The target, GTP-binding protein Era from Rhodospirillaceae: MDQARLKSKIIIDAIIRICNDRGLPVTVARLGDPDAGSIYIKVSNIVYDCLIYTQQRQTDETIKWVETPTKDILSETEADAYLERQIKYDQDVWVVEIEDPKHRNPFD

The starting binder, a nanobody: EVQLVESGGGLVQAGGSLRLSCAASGFLSSFWYMDWYRQAPGKQRVVVASISGRGFTNYSNSVKGRFTISRDNAKNTVYLQMNSLKPEDTAVYYCAADKGWYSSGGPDYWGQGTQVTVSS

In silico complex, binder last:
Amino acid sequence: MDQARLKSKIIIDAIIRICNDRGLPVTVARLGDPDAGSIYIKVSNIVYDCLIYTQQRQTDETIKWVETPTKDILSETEADAYLERQIKYDQDVWVVEIEDPKHRNPFD
Amino acid sequence: EVQLVESGGGLVQAGGSLRLSCAASGFLSSFWYMDWYRQAPGKQRVVVASISGRGFTNYSNSVKGRFTISRDNAKNTVYLQMNSLKPEDTAVYYCAADKGWYSSGGPDYWGQGTQVTVSS
């Protein structure tokens, strides 16, 4: 029993609205497939420490935002190298960049 | 200067296996990513498998489940284990490296390639 996933463009629009409401800079750095494109959110602070979030279907079939590829802080260069590889293997992905000193997932 | 040298290519029957090696002259642990690319005759060079310095991997759909990338930092070597080989895998295979200390983006260094030929 799969949890239905919102179209990617709807999720992107929600991210932008949340960031705007919070006064956080947000950029859609890469456009992906509007229906089913995977979404990567790079959240950085001013000193370029980064976390990356993406949606992952869980074993109970719910869909949650999780840190990827690691829960550990990434340098911006490490984060960008990782994202470049995700794009190289899947041209349909979206990349959203948020500046947030608290490194928050925008939906928390 | 970093140099990458591929080895392990050759002629193999369809369904067979090969293991490619990529020896680096510098410290392998200083690269953020190592990649294997291939270029079939008359076609563009395309990425096949990637591994990060922390071990995160990617595979193209055409090789997923058949090829495995790995790294051995002690030997300064990256491997590509290629199983269930098909004639479509015939190509020159290139090792590439991303050295993020001084730059960002795609691979900074390339090997000269090793030929893999899969006969039917």

The site is a helical stretch of Era from Thr77 to Tyr89, together with loop residues from Pro69 to Leu74. The nanobody meets it with framework residues and all three binding loops, CDR1 to CDR3. Numbering is sequential along each chain and follows no antibody scheme. Every structure here is a model, and every verdict on binding is a prediction drawn from it, not a measurement.

## Trial 1: Positions 101 and 102

Two aromatic CDR3 residues make no steady contact with Era. What comes of swapping tryptophan 101 to glycine and tyrosine 102 to arginine?

Result: The modelled interaction gets stronger, and this variant becomes the current lead. Gly101 brushes the target helix. Arg102 rests on Era's Asp80 and forms salt bridges with Asp80 and Glu97, though close to the like-charged Lys42. Shedding aromatic bulk could matter more than these contacts, and neither swap can take the credit alone.

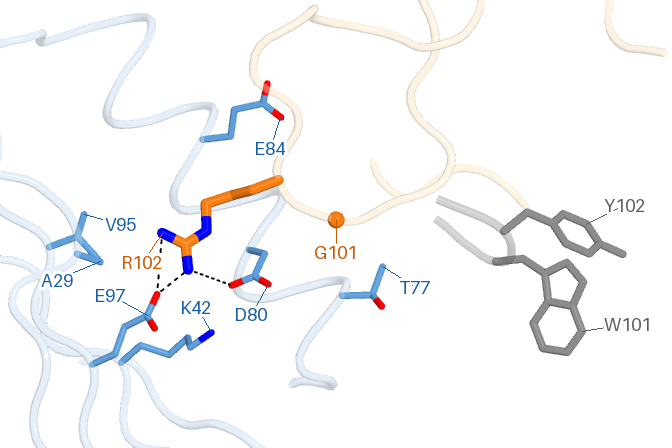
Tryptophan 101 to glycine and tyrosine 102 to arginine near Era's Asp80 and Glu97, with old side chains gray, new ones orange and target residues blue. Dashes in these pictures mark polar contacts in a single prediction; some don't hold up in repeat predictions, and the text doesn't count them.

## Trial 2: Positions 56 and 100

Phe56 in CDR2 lies against Era's Pro69 and Thr70, while Gly100 in CDR3 grazes Era's Thr77. How does phenylalanine 56 to leucine fare alongside glycine 100 to asparagine?

Result: The modelled interaction gets much weaker, with no reliable pose. Lost ring packing or crowding at position 100 might be responsible.

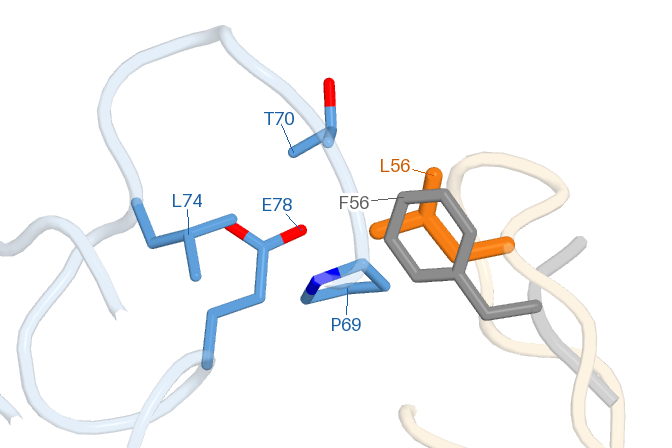
Phenylalanine 56 to leucine, with Era's Pro69, Thr70, Leu74 and Glu78.

## Trial 3: Position 56

What if phenylalanine 56 to valine is the only swap, taking the ring off Era's Pro69 and Thr70?

Result: Predicted binding holds about level, and the swap is not kept. Val56 only skims Era's Pro69 and Tyr82. Shifts elsewhere may compensate: the binder's Arg54, for example, loses a hydrogen bond but gains a salt bridge to Era's Asp72.

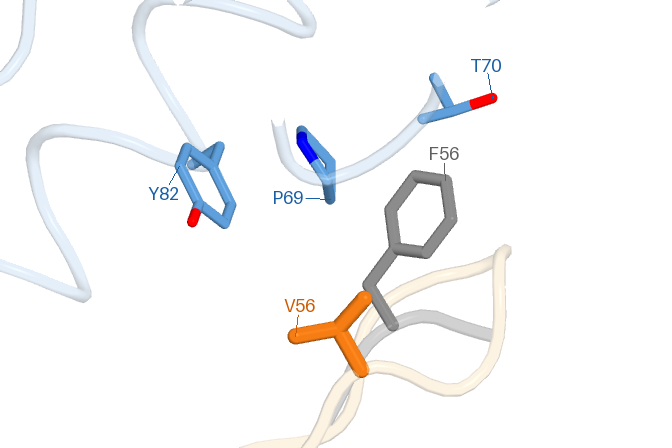
Phenylalanine 56 to valine beside Era's Pro69, Thr70 and Tyr82.

## Trial 4: Position 58

Asn58 in CDR2 hydrogen-bonds to Era's Gln86 and leans on its Tyr89. What does asparagine 58 to valine do?

Result: It weakens the modelled interaction. Valine still meets Tyr89, but its nonpolar side chain cannot bond to Gln86, which probably explains the drop.

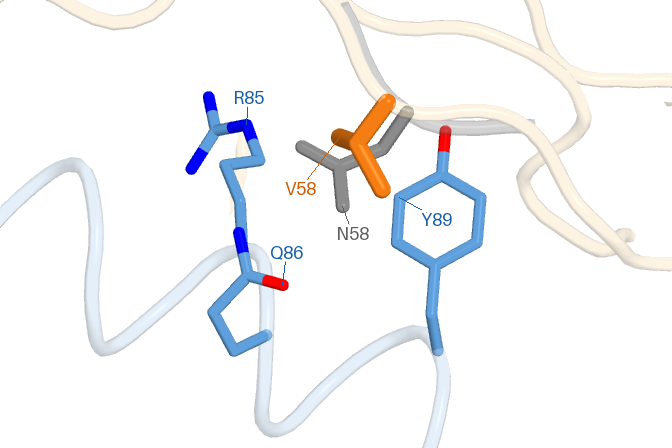
Asparagine 58 to valine, with Era's Arg85, Gln86 and Tyr89.

## Trial 5: Position 102

The current lead's Arg102 pairs with Era's Asp80 and Glu97. What follows from arginine 102 to alanine?

Result: The modelled interaction hardly changes, and arginine stays. Ala102 has only glancing contact with Era's Asp80 and Glu84. The salt bridges seem to add little, perhaps because repulsion from the target's Lys42 offsets them.

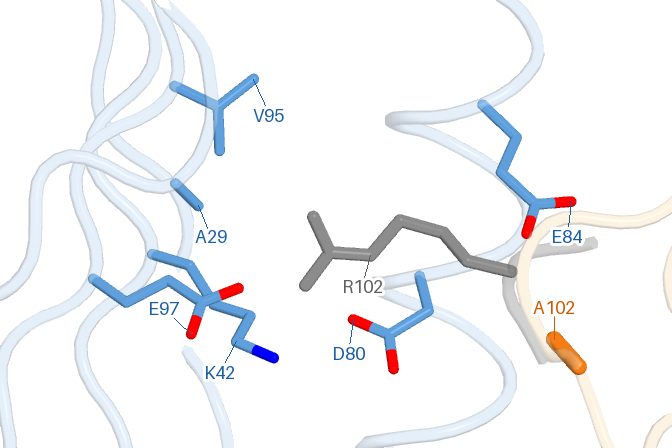
Arginine 102 to alanine near Era's Lys42, Asp80, Glu84 and Glu97.

## Trial 6: Position 56

Phenylalanine 56 to tyrosine adds a hydroxyl to the binder ring that covers Era's Pro69 and Thr70. Does it matter?

Result: Predicted strength is much the same, so phenylalanine remains. Tyrosine covers the same two residues, and its hydroxyl apparently contributes little.

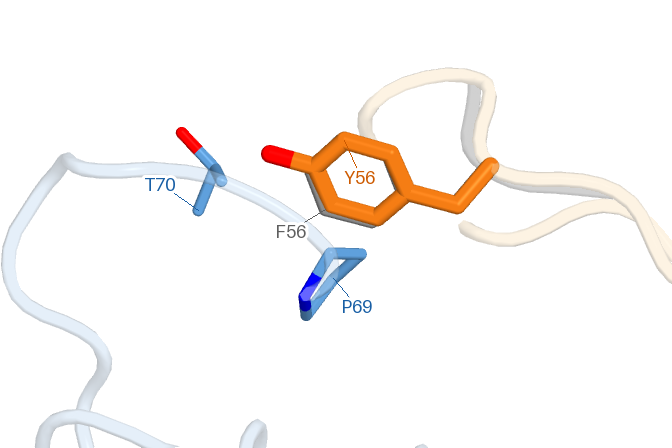
Phenylalanine 56 to tyrosine beside Era's Pro69 and Thr70.

## Trial 7: Positions 33 and 54

Tyr33 in CDR1 sits against Era's Ala81, Tyr82 and Arg85. Arg54 in CDR2 pairs with Era's Glu78 and hydrogen-bonds to its Ile73 backbone. What about tyrosine 33 to isoleucine with arginine 54 to tyrosine?

Result: A far weaker modelled interaction follows, and the binder cannot be placed with confidence. Losing the broad ring, the positive charge or both could account for it.

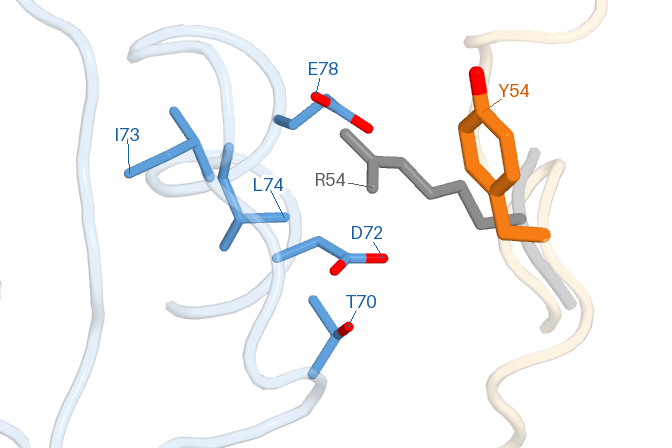
Arginine 54 to tyrosine, overlaid on the earlier pose near Era's Asp72, Ile73 and Glu78.

## Trial 8: Position 102

What happens when arginine 102 to asparagine replaces the binder's partner for Era's Asp80 and Glu97 with a short, neutral amide?

Result: The modelled interaction stays about even, and the current lead stands. Asn102 has no lasting target contact, again suggesting that these salt bridges are dispensable.

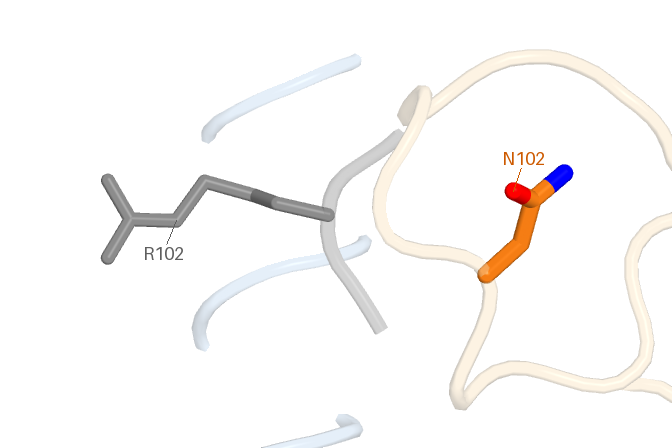
Arginine 102 to asparagine, with no target residue near enough to be drawn.

## Trial 9: Position 35

Asp35 in CDR1 forms a salt bridge with Era's Arg85. How does the design respond to aspartate 35 to tyrosine?

Result: The modelled interaction weakens sharply, leaving no trustworthy pose. The likely cost is the lost negative charge facing Arg85, possibly compounded by the ring's bulk.

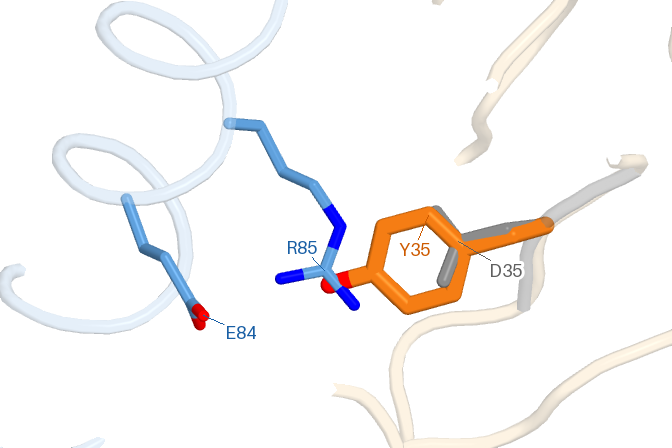
Aspartate 35 to tyrosine, overlaid on the earlier pose near Era's Glu84 and Arg85.

## Trial 10: Position 50

Ser50 in CDR2 nestles against Era's Tyr89, making both backbone and side-chain hydrogen bonds to it. What is the effect of serine 50 to tyrosine?

Result: Predicted binding gets much weaker, and no dependable arrangement emerges. A large ring probably cannot fit where serine approaches Tyr89 so closely.

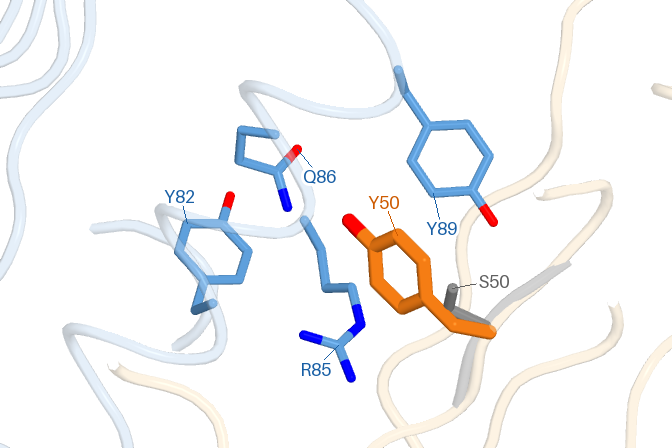
Serine 50 to tyrosine, overlaid on the earlier pose near Era's Tyr82, Arg85, Gln86 and Tyr89.

## Trial 11: Position 100

The binder's Gly100 just reaches Era's Thr77. What does glycine 100 to valine bring?

Result: The modelled interaction gets weaker. Val100 presses on Era's Thr77 and Ala81, but the binder's Arg54 loses its bond to the target's Ile73 backbone. A branched side chain may nudge the binder aside or restrict a loop shape that glycine allows.

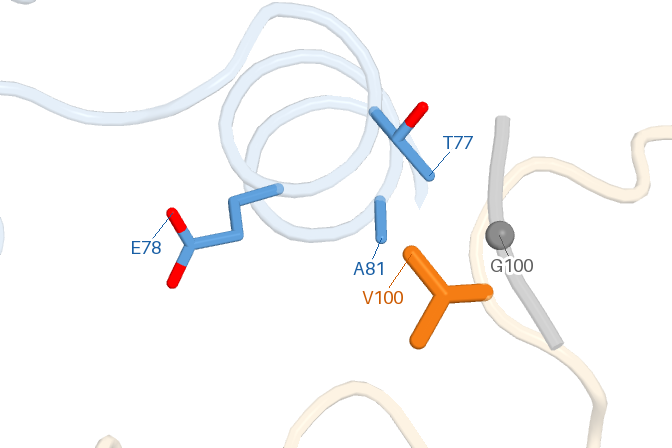
Glycine 100 to valine, with Era's Thr77, Glu78 and Ala81.

## Trial 12: Position 32

Trp32 in CDR1 lies across Era's Thr77 and Glu78. What does tryptophan 32 to alanine do?

Result: It strengthens the modelled interaction and joins the current lead. Ala32 merely brushes Era's Ala81, and the binder's Arg102 stops packing against the target's Asp80, so contacts do not explain the gain. The large ring may have suited this polar patch poorly.

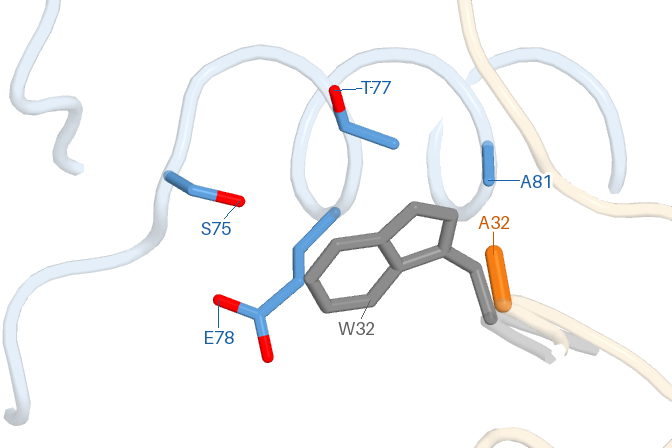
Tryptophan 32 to alanine near Era's Ser75, Thr77, Glu78 and Ala81.

## Trial 13: Position 107

Pro107 in CDR3 makes faint contact with Era's Lys88. How does proline 107 to aspartate fare?

Result: The modelled interaction grows stronger, and the swap is carried forward. Asp107 forms salt bridges with Era's Arg85 and Lys88, while the binder's Arg102 loses its bridge to the target's Asp80. Matching two positive charges one helical turn apart plausibly outweighs that loss.

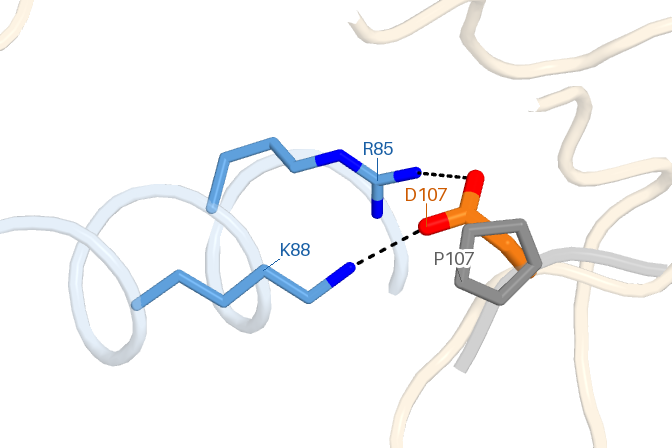
Proline 107 to aspartate beside Era's Arg85 and Lys88.

## Trial 14: Positions 54 and 56

The binder's Arg54 holds Era's Glu78 and Ile73, and its Phe56 covers Era's Pro69 and Thr70. What if arginine 54 to histidine accompanies phenylalanine 56 to valine?

Result: The modelled interaction becomes far weaker. His54 makes only a hydrogen bond to Glu78, and Val56 meets Era's Pro69 and Tyr82. Elsewhere, the binder loses Ser60's packing against Era's Tyr89 and Asp107's bridge to Era's Lys88. Valine alone is tolerated in an earlier lead, so suspicion falls on losing arginine, though the combination may matter.

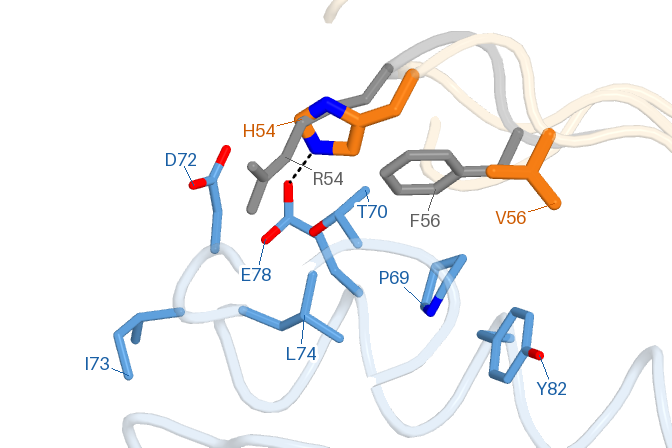
Arginine 54 to histidine and phenylalanine 56 to valine near Era's Pro69, Ile73, Glu78 and Tyr82.

## Trial 15: Positions 35 and 58

In the current lead, Asp35 pairs with Era's Arg85, and Asn58 bonds to Era's Gln86 and Tyr89. What comes of aspartate 35 to tyrosine plus asparagine 58 to aspartate?

Result: Predicted binding weakens greatly, with no clear pose. The swap at 35 is very costly alone in trial 9, so the effect of Asp58 cannot be judged.

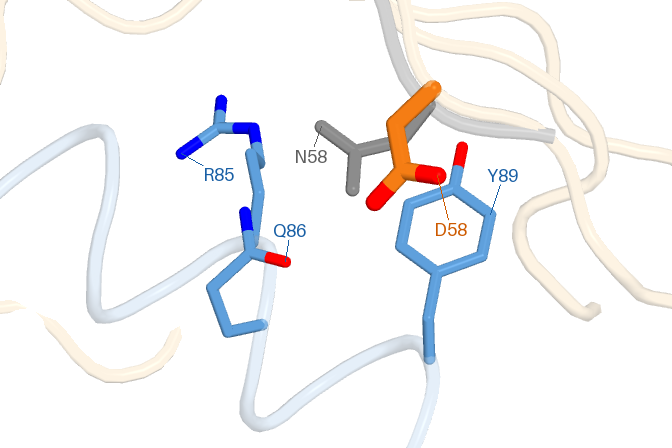
Asparagine 58 to aspartate, overlaid on the earlier pose near Era's Arg85, Gln86 and Tyr89.

## Trial 16: Position 35

Aspartate 35 to leucine trades the binder's salt bridge partner for Era's Arg85 for a similarly shaped, nonpolar side chain. What happens?

Result: The modelled interaction gets much weaker, and the pose is uncertain. Since leucine and tyrosine both fare badly, lost charge is a likelier cause than size.

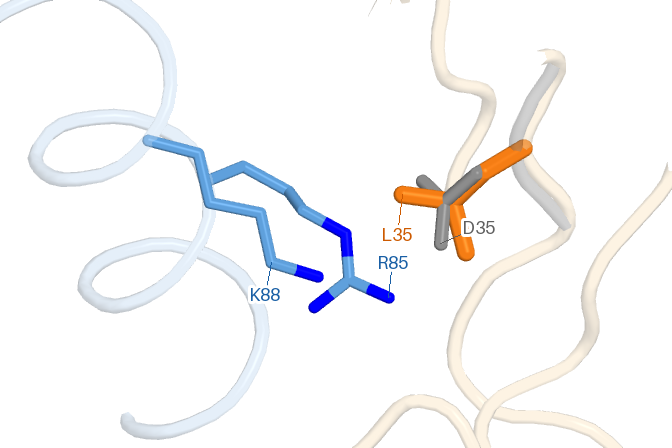
Aspartate 35 to leucine, overlaid on the earlier pose near Era's Arg85 and Lys88.

## The overall best

The design from trial 13 ranks highest: EVQLVESGGGLVQAGGSLRLSCAASGFLSSFAYMDWYRQAPGKQRVVVASISGRGFTNYSNSVKGRFTISRDNAKNTVYLQMNSLKPEDTAVYYCAADKGGRSSGGDDYWGQGTQVTVSS

It carries tryptophan 32 to alanine, tryptophan 101 to glycine, tyrosine 102 to arginine and proline 107 to aspartate. Its interface is confidently modelled, and its predicted binding is far stronger than the starting design's.

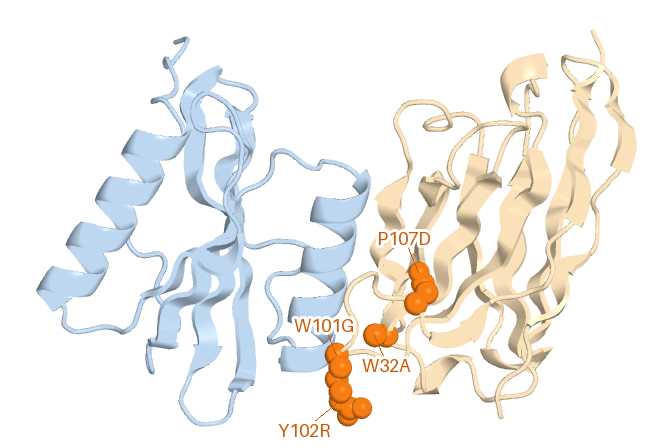
The whole final complex, with Era pale blue, the binder pale orange and side chains that differ from the start as orange spheres.

## What does Era want from a binder?

The predictions favor aspartates at binder positions 35 and 107. Along with the binder's Asp98, they surround Era's Arg85, and Asp107 also reaches its Lys88. Around Era's Gln86 and Tyr89, the models prefer compact hydrogen-bonding residues, the binder's Ser50 and Asn58. Tyr33 and Arg54 also appear worth keeping, although neither is swapped alone.

Elsewhere on the binder, the predictions favor alanine at 32 and glycine at 100. Position 56 accepts phenylalanine, tyrosine or valine, and 102 accepts arginine, alanine or asparagine. The predictions argue against removing the charge at 35, losing the polar side chain at 58, or placing bulk at 32, 50 or 100, even where it adds contact.